# Tuning an antibody Fv against an Erwiniaceae cell wall-binding protein

The target, a cell wall-binding protein from Erwiniaceae: MKKLRILSAAAIVFALAGCNSEPSETDITQAVQKNIDDANARVQKMAGSAIQTDGFMTKLHSLRKISCDQAGKGAQYNCKVEVDITAPFVGERKSVTQISLVKDNGSWDVVQ

The starting Fv, numbered sequentially along each chain: VH: QVQLQESGPGLVKPSQTLSLTCSFSGFKNFIFETNTGWIRQPSGKGLEWLAYIGSLGLTGYNPSLKSRLTISKDTSKNQVSLKITSVTAADTAVYFCARDFGAPIEYWGQGTLVTVSS VL: DIQMTQSTSSLSASVGDRVTITCRASQRINGYLAWYQQKPGKAVKLLIYYASNLESGVPSRFSGSGSGTDYTLTISSLQQEDFATYFCQQFYSSVWTFGQGTKLEIK

This is the structural model for those sequences.
Amino acid sequence: MKKLRILSAAAIVFALAGCNSEPSETDITQAVQKNIDDANARVQKMAGSAIQTDGFMTKLHSLRKISCDQAGKGAQYNCKVEVDITAPFVGERKSVTQISLVKDNGSWDVVQ
Amino acid sequence: QVQLQESGPGLVKPSQTLSLTCSFSGFKNFIFETNTGWIRQPSGKGLEWLAYIGSLGLTGYNPSLKSRLTISKDTSKNQVSLKITSVTAADTAVYFCARDFGAPIEYWGQGTLVTVSS
Amino acid sequence: DIQMTQSTSSLSASVGDRVTITCRASQRINGYLAWYQQKPGKAVKLLIYYASNLESGVPSRFSGSGSGTDYTLTISSLQQEDFATYFCQQFYSSVWTFGQGTKLEIK
């Protein structure tokens, strides 16, 4: 009853994600976090163990999806988001910006 | 092949607005790895940092010039632009665009000369 | 702002010489320093980052050292292609500043 409704809701969510080609807030957050993790790993690799890198790390505190619009005919979307982020040399900022995403082999990637 | 190319007017009259554009190619998905900036060098002189813009559009400006500078980006065109208002002869320089992946500056354009002259 | 000083504006040396270029910061920058090579008509090239790390593709004759306020770039055996101007840069603060440059001239 409740367990079956939860499984049906999970299936509906998967089906909606499959039928809805627009990225969800979770999809956007995961793509952005992956990009941040890769950037931070590069900073640490370049600095090695002898240099403190705290001031060069990017940290995502929150992301809120405002809207997405499909870009042309492909799987690319331009999404307006509100982000709370700490970035190198800028510090912590809350801002509204546009992020472009493309779906490739079942996962979302930030482009540009 | 990572490439950066500056585009500018060559010659600008005093008191006008100088507009510069940097075009990029060969970069992968670098939304948070990349800051794009502008650096200038007057003839026979040192380098002066002007501004940068990050992947989310967050900006930083050289405080001594901040009131005259505007940096912006157009992600659909892979371009970053700089405007400098109220130019004088002191703004005559070679202008470089540059990109980094959280500092230091890894990629520089070849530079474009801007001359401010009547 | 952090002032970066390269006390030598021009330096002459011969091929094969060991050359040392110095850079001093007006305050401690904790190794957040880069060295660049500039040749006329060419893009500026990153040589050294985080004071001592060699950028990929840069010959091993280049090395960097230093800490606190005092930093050096060393070329262990000068080559003909090393004729250039060398700049240090701090990236400790959000306002990037550069040394005035040291022009290396081959005798």

The structures and binding effects described here, however plausible, are computed rather than measured.

## Round 1

Is heavy-chain G102S with light-chain S93G likely to strengthen binding? No, the pair is predicted to be neutral. The new heavy-chain serine only grazes target V43, F56 and P88, while light-chain positions 93 and 94 lose contact with target F89. The starting design remains the baseline, the best so far.

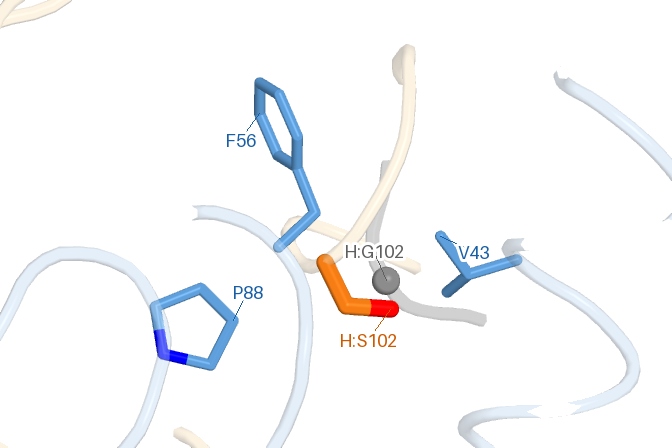
Heavy-chain G102S, with the old side chain gray, the new one orange, and target V43, F56 and P88 blue. Dashes in these pictures mark polar contacts in a single prediction; the text goes by what most predictions agree on, which may be fewer bonds.

## Round 2

Which is predicted to bind more tightly, the baseline or a variant with heavy-chain N29Q and light-chain Y50E? The baseline is. Its N29 merely brushes the target, but Y50 rests against target A47 and I51. Glutamate may suit that nonpolar patch poorly, though the variant has no reliable pose and either mutation could be responsible.

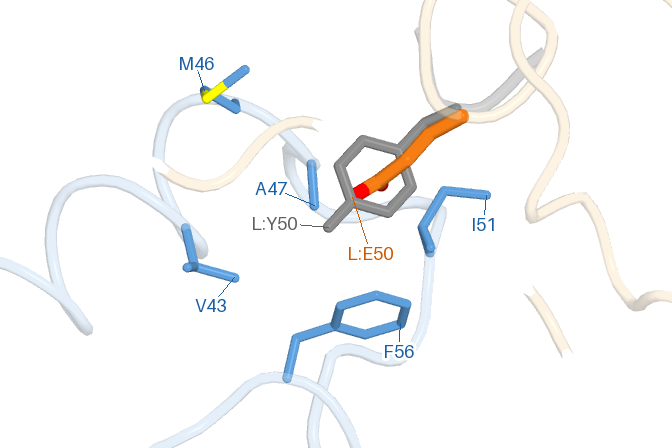
Light-chain Y50E, laid onto the baseline pose, near target A47 and I51.

## Round 3

After light-chain Y32W/S94I, how well is the Fv expected to bind? Probably about as well as before. Tryptophan preserves the tyrosine's packing against target I51 and F56 and its hydrogen bond to the target Q52 backbone. Isoleucine meets target F89, as serine does, so both replacements seem to fill existing roles.

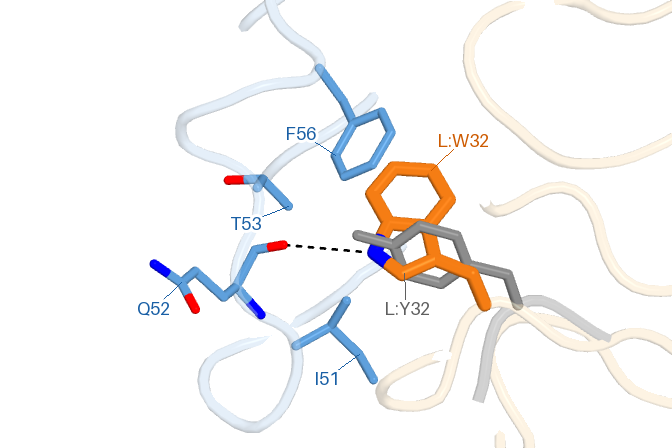
Light-chain Y32W beside target I51, Q52, T53 and F56.

## Round 4

Is heavy-chain G102W predicted to tighten binding? No, it probably makes little difference. The glycine in CDR-H3 has no steady partner, whereas tryptophan reaches target V43 and P88. The added contacts do not explain the flat result.

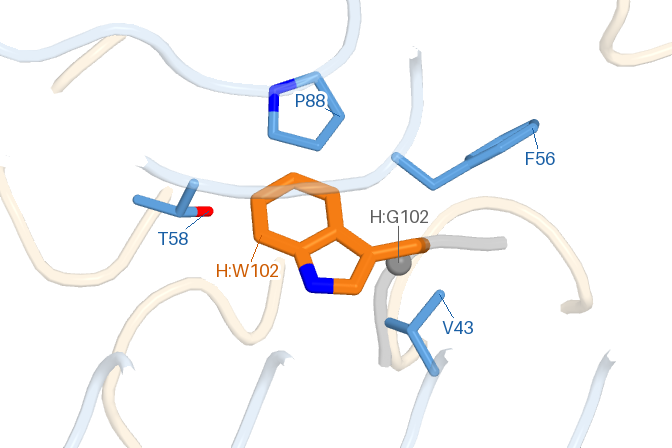
Heavy-chain G102W among target V43, F56, T58 and P88.

## Round 5

Compare heavy-chain F32W/L58M with the baseline: which is expected to hold the target better? The baseline is. Its F32 lies against V32, N35 and I36 on a target helix, and its L58 against target V90 and R93. The variant cannot be placed with confidence. A larger ring may crowd the helix, but the methionine could also contribute.

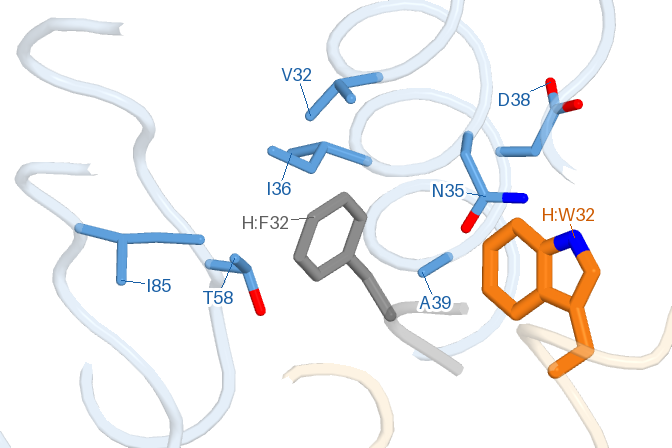
Heavy-chain F32W, laid onto the baseline pose, near target V32, N35 and I36.

## Round 6

How does predicted binding fare after heavy-chain L58D? It probably stays about the same. Aspartate in CDR-H2 keeps the leucine's contact with target V90 but loses target R93, despite their opposite charges. The pose shifts: heavy-chain F30 gains target D38, A39 and R42, while heavy-chain Y52 stops packing against target F89 and V90. These changes may cancel.

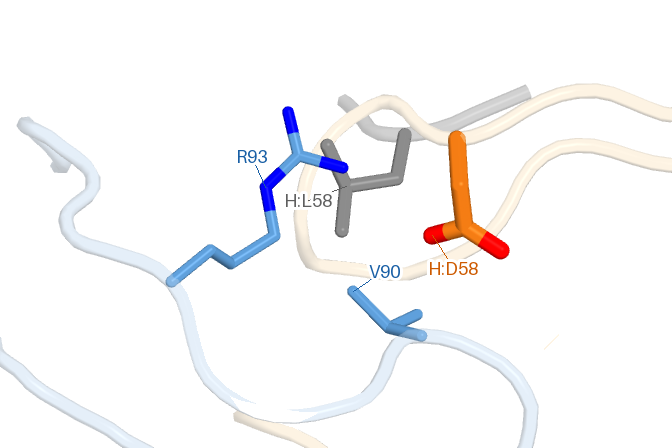
Heavy-chain L58D near target V90 and R93, with the old binder laid onto the new pose.

## Round 7

Is light-chain Y50L expected to improve binding? No, it probably weakens it. The CDR-L2 tyrosine covers target A47 and I51, and no dependable pose emerges with leucine. Being hydrophobic is apparently not enough here; the broad, flat ring may matter.

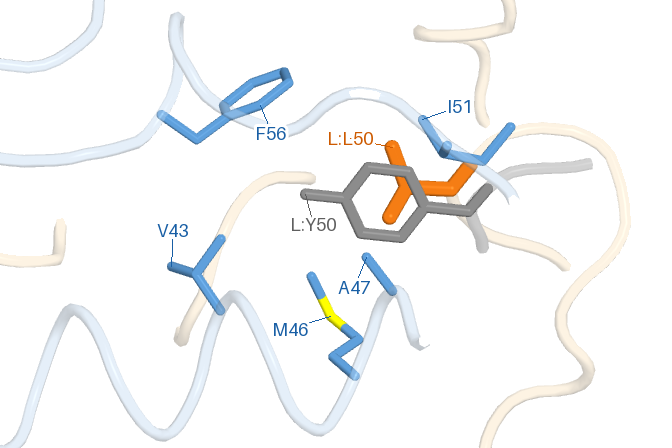
Light-chain Y50L beside target M46, A47 and I51.

## Round 8

Set heavy-chain E33Q plus light-chain F91Y against the baseline: which is predicted to bind more tightly? The baseline comes out ahead. There, E33 touches target A39 and forms a salt bridge with target R42, while F91 leans on target F56. The variant removes a charge and adds a hydroxyl at once, and its uncertain pose cannot separate the effects.

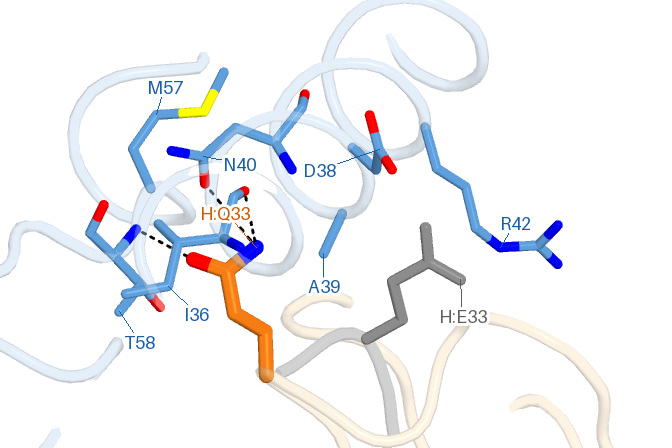
Heavy-chain E33Q near target A39, R42 and T58.

## Round 9

After heavy-chain F30Y/F32G, how well is the Fv expected to bind? Probably better than before. In CDR-H1, F30 only skims target N35, but Y30 settles against target D38, A39 and R42. Glycine gives up the F32 ring's helix contacts, and heavy-chain I31 picks up target V32. Removing one ring may let the loop seat another, though neither mutation is tested alone. Both enter the baseline.

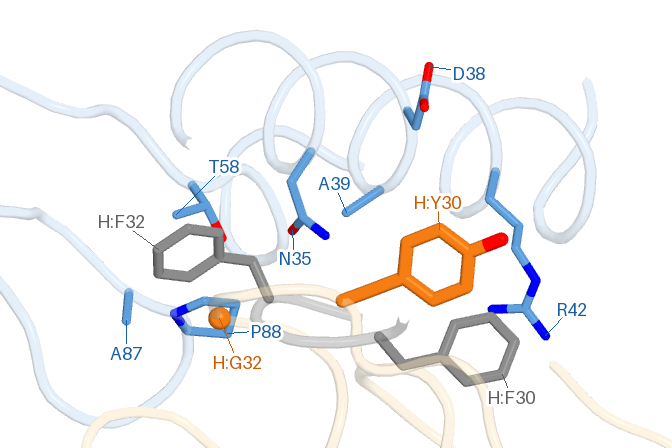
Heavy-chain F30Y/F32G with target N35, D38, A39, R42 and P88.

## Round 10

Is light-chain F91Y alone predicted to strengthen binding? No, it probably weakens it greatly. The CDR-L3 phenylalanine sits against target F56, and the variant yields no trustworthy pose. Tyrosine adds only a hydroxyl, which suggests that this aromatic contact lacks either room or a hydrogen-bond partner for it.

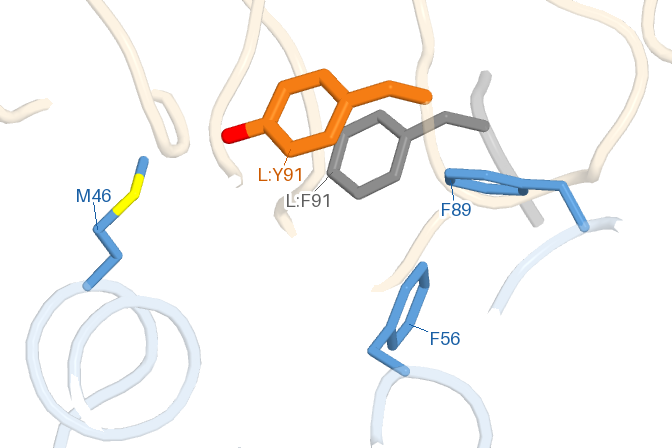
Light-chain F91Y among target M46, F56 and F89.

## Round 11

Which is expected to bind more tightly, light-chain N53D or the baseline? The baseline, by a wide predicted margin. N53 hydrogen-bonds to the backbone of target M46. Aspartate has a similar shape, but its charged side chain cannot donate a hydrogen bond. That is a plausible cause, although the variant's pose is unresolved.

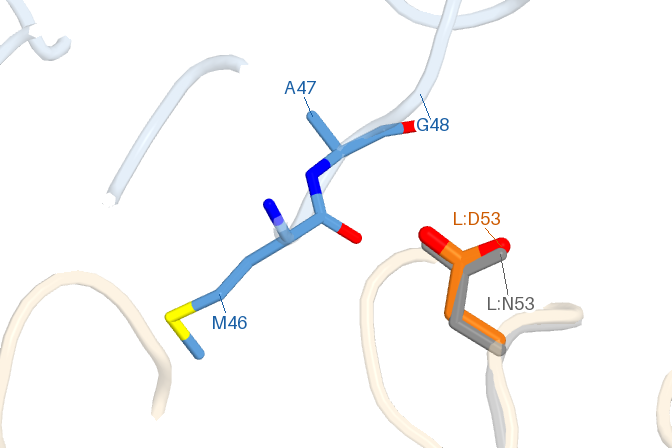
Light-chain N53D, laid onto the baseline pose, near target M46, A47 and G48.

## Round 12

With heavy-chain G32L, how well is the Fv predicted to bind? Probably less well than before. Where glycine hardly meets the target, leucine engages target V32, N35 and V110. However, heavy-chain Y30 loses target A39 and R42, and heavy-chain I31 loses target V32. Bulk here seems to displace more useful neighbors.

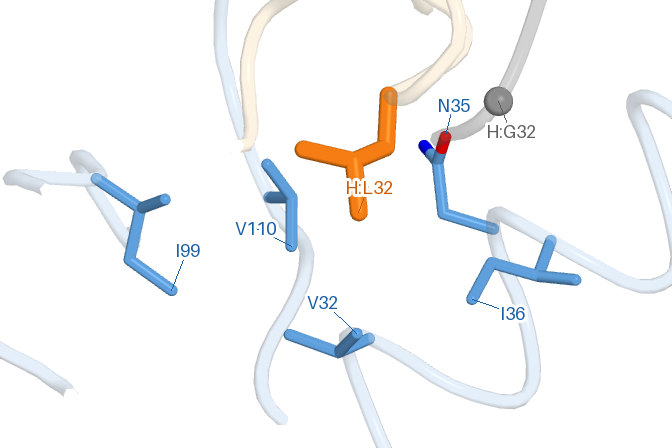
Heavy-chain G32L near target V32, N35 and V110, with the old binder laid onto the new pose.

## Round 13

Is light-chain Y50L likely to help on the current baseline? No, it is predicted to weaken binding severely. The tyrosine now spans target M46, A47 and I51, and leucine again leaves the complex without a convincing pose. A branched side chain may be unable to cover the same surface.

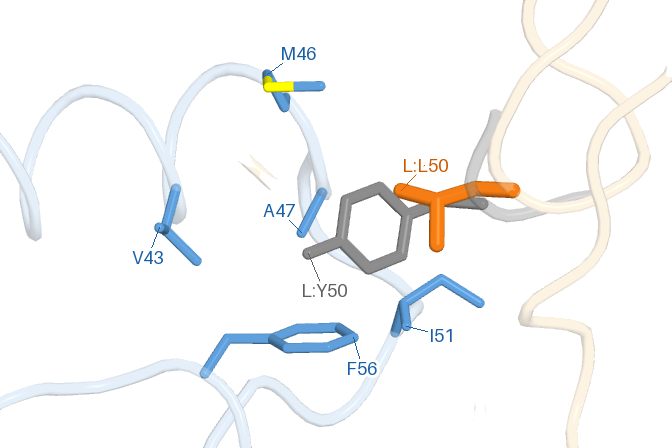
Light-chain Y50L with target V43, M46, A47, I51 and F56.

## Round 14

Compare heavy-chain L58R with the baseline: which is expected to bind better? The baseline is. Arginine retains the leucine's contact with target V90 but brings a positive charge close to target R93. Repulsion is a reasonable explanation, especially as aspartate is tolerated here in round 6.

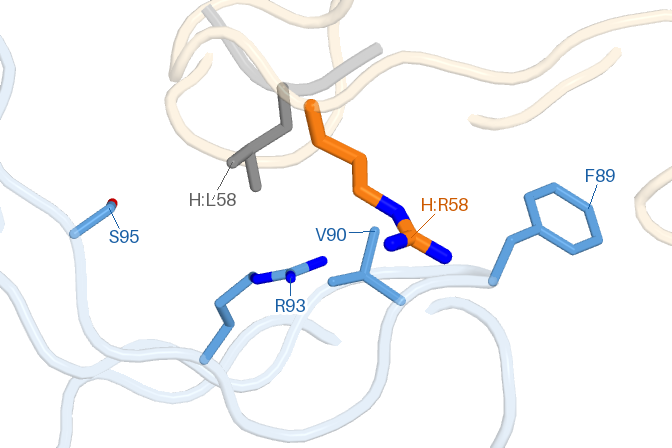
Heavy-chain L58R beside target V90 and R93.

## Round 15

After heavy-chain G102A/A103G, how well is the Fv predicted to bind? Probably far better than before. In effect, a methyl group moves one place along CDR-H3. Both old residues only graze target F56, whereas A102 packs against it and G103 brushes target F89. Since serine and tryptophan at 102 bring no earlier gain, a precise fit or the neighboring glycine's flexibility may matter. Both mutations are carried forward.

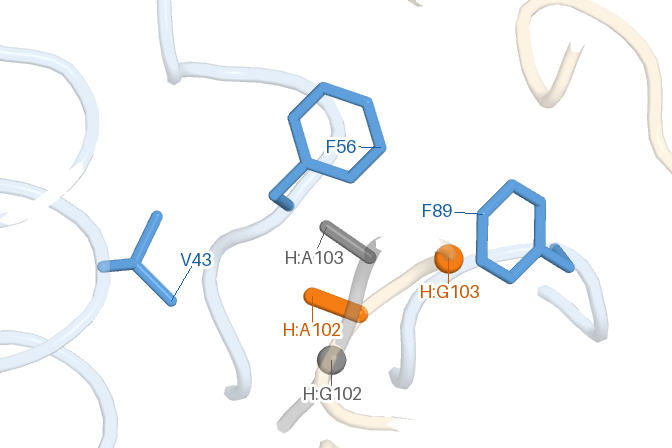
Heavy-chain G102A/A103G near target V43, F56 and F89.

## Round 16

Is heavy-chain E33A expected to strengthen binding? Yes, it likely does. In this baseline, E33 contacts target A39 and P88 and hydrogen-bonds to target T58, but no longer pairs with target R42. Alanine only lightly touches target A39 and T58. Burying an unpaired charge may cost more than the glutamate's contacts repay. E33A joins the baseline.

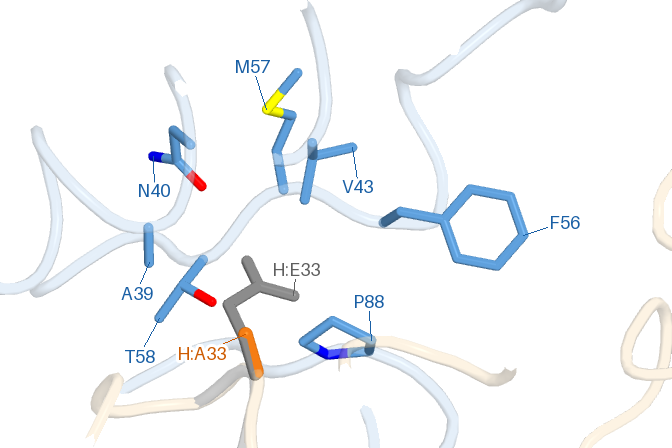
Heavy-chain E33A among target A39, T58 and P88.

## Round 17

Which is predicted to bind more tightly, the baseline or heavy-chain F101I with light-chain G31Y? Neither; they look equivalent. Isoleucine keeps target R42 and M46 but gives up target A39 and V43, while the tyrosine builds on glycine's faint contact with target I51. Gains may offset losses, and the baseline stands.

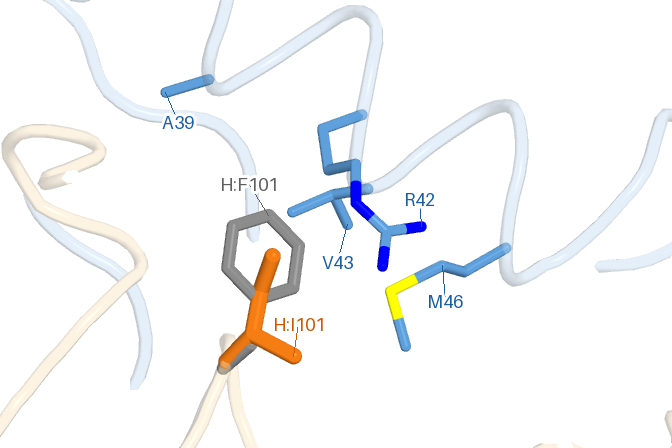
Heavy-chain F101I beside target A39, R42, V43 and M46.

## Round 18

How well is the Fv expected to bind after heavy-chain F101E? Probably far less well than before. Glutamate gains a salt bridge and a backbone hydrogen bond with target R42, but loses the ring's contacts with target A39, V43 and M46. A charge pair apparently cannot replace nonpolar coverage of this helix.

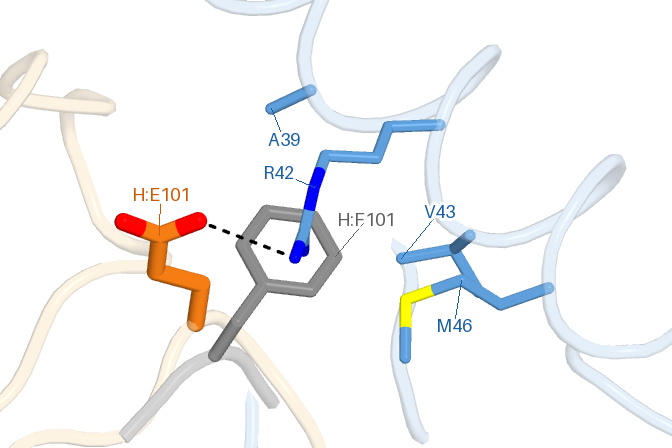
Heavy-chain F101E beside target A39, R42, V43 and M46.

## What this target wants from a binder

The best design carries heavy-chain F30Y/F32G/E33A/G102A/A103G and is predicted to bind far better than the start: VH: QVQLQESGPGLVKPSQTLSLTCSFSGFKNYIGATNTGWIRQPSGKGLEWLAYIGSLGLTGYNPSLKSRLTISKDTSKNQVSLKITSVTAADTAVYFCARDFAGPIEYWGQGTLVTVSS VL: DIQMTQSTSSLSASVGDRVTITCRASQRINGYLAWYQQKPGKAVKLLIYYASNLESGVPSRFSGSGSGTDYTLTISSLQQEDFATYFCQQFYSSVWTFGQGTKLEIK

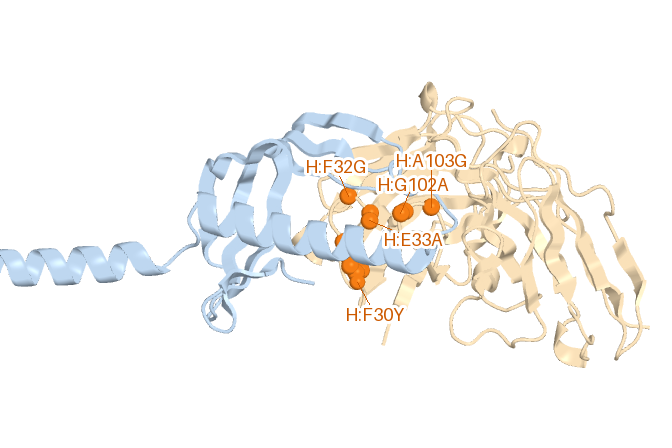
The final complex, with the target pale blue, the binder pale orange and the side chains that differ from the start as orange spheres.

On the heavy chain, the predictions favor broad, mostly nonpolar coverage of the target's helical face by Y30, I31 and F101, with small residues nearby at 32, 33, 102 and 103. Heavy-chain A102 meets target F56, L56 and L58 cover the target's strands, and E106 supplies the salt bridge to target R42.

On the light chain, they favor aromatic rings: tyrosine or tryptophan at 32 against target I51 and F56, tyrosine at 50 over target M46, A47 and I51, and phenylalanine at 91 against target F56 and F89. They also favor keeping light-chain N53 for its hydrogen bond to the target backbone.

The predictions disfavor bulk at heavy-chain 32, positive charge at heavy-chain 58, glutamate at heavy-chain 101 or left unpaired at heavy-chain 33, loss of the ring at light-chain 50, aspartate at light-chain 53 and an added hydroxyl at light-chain 91.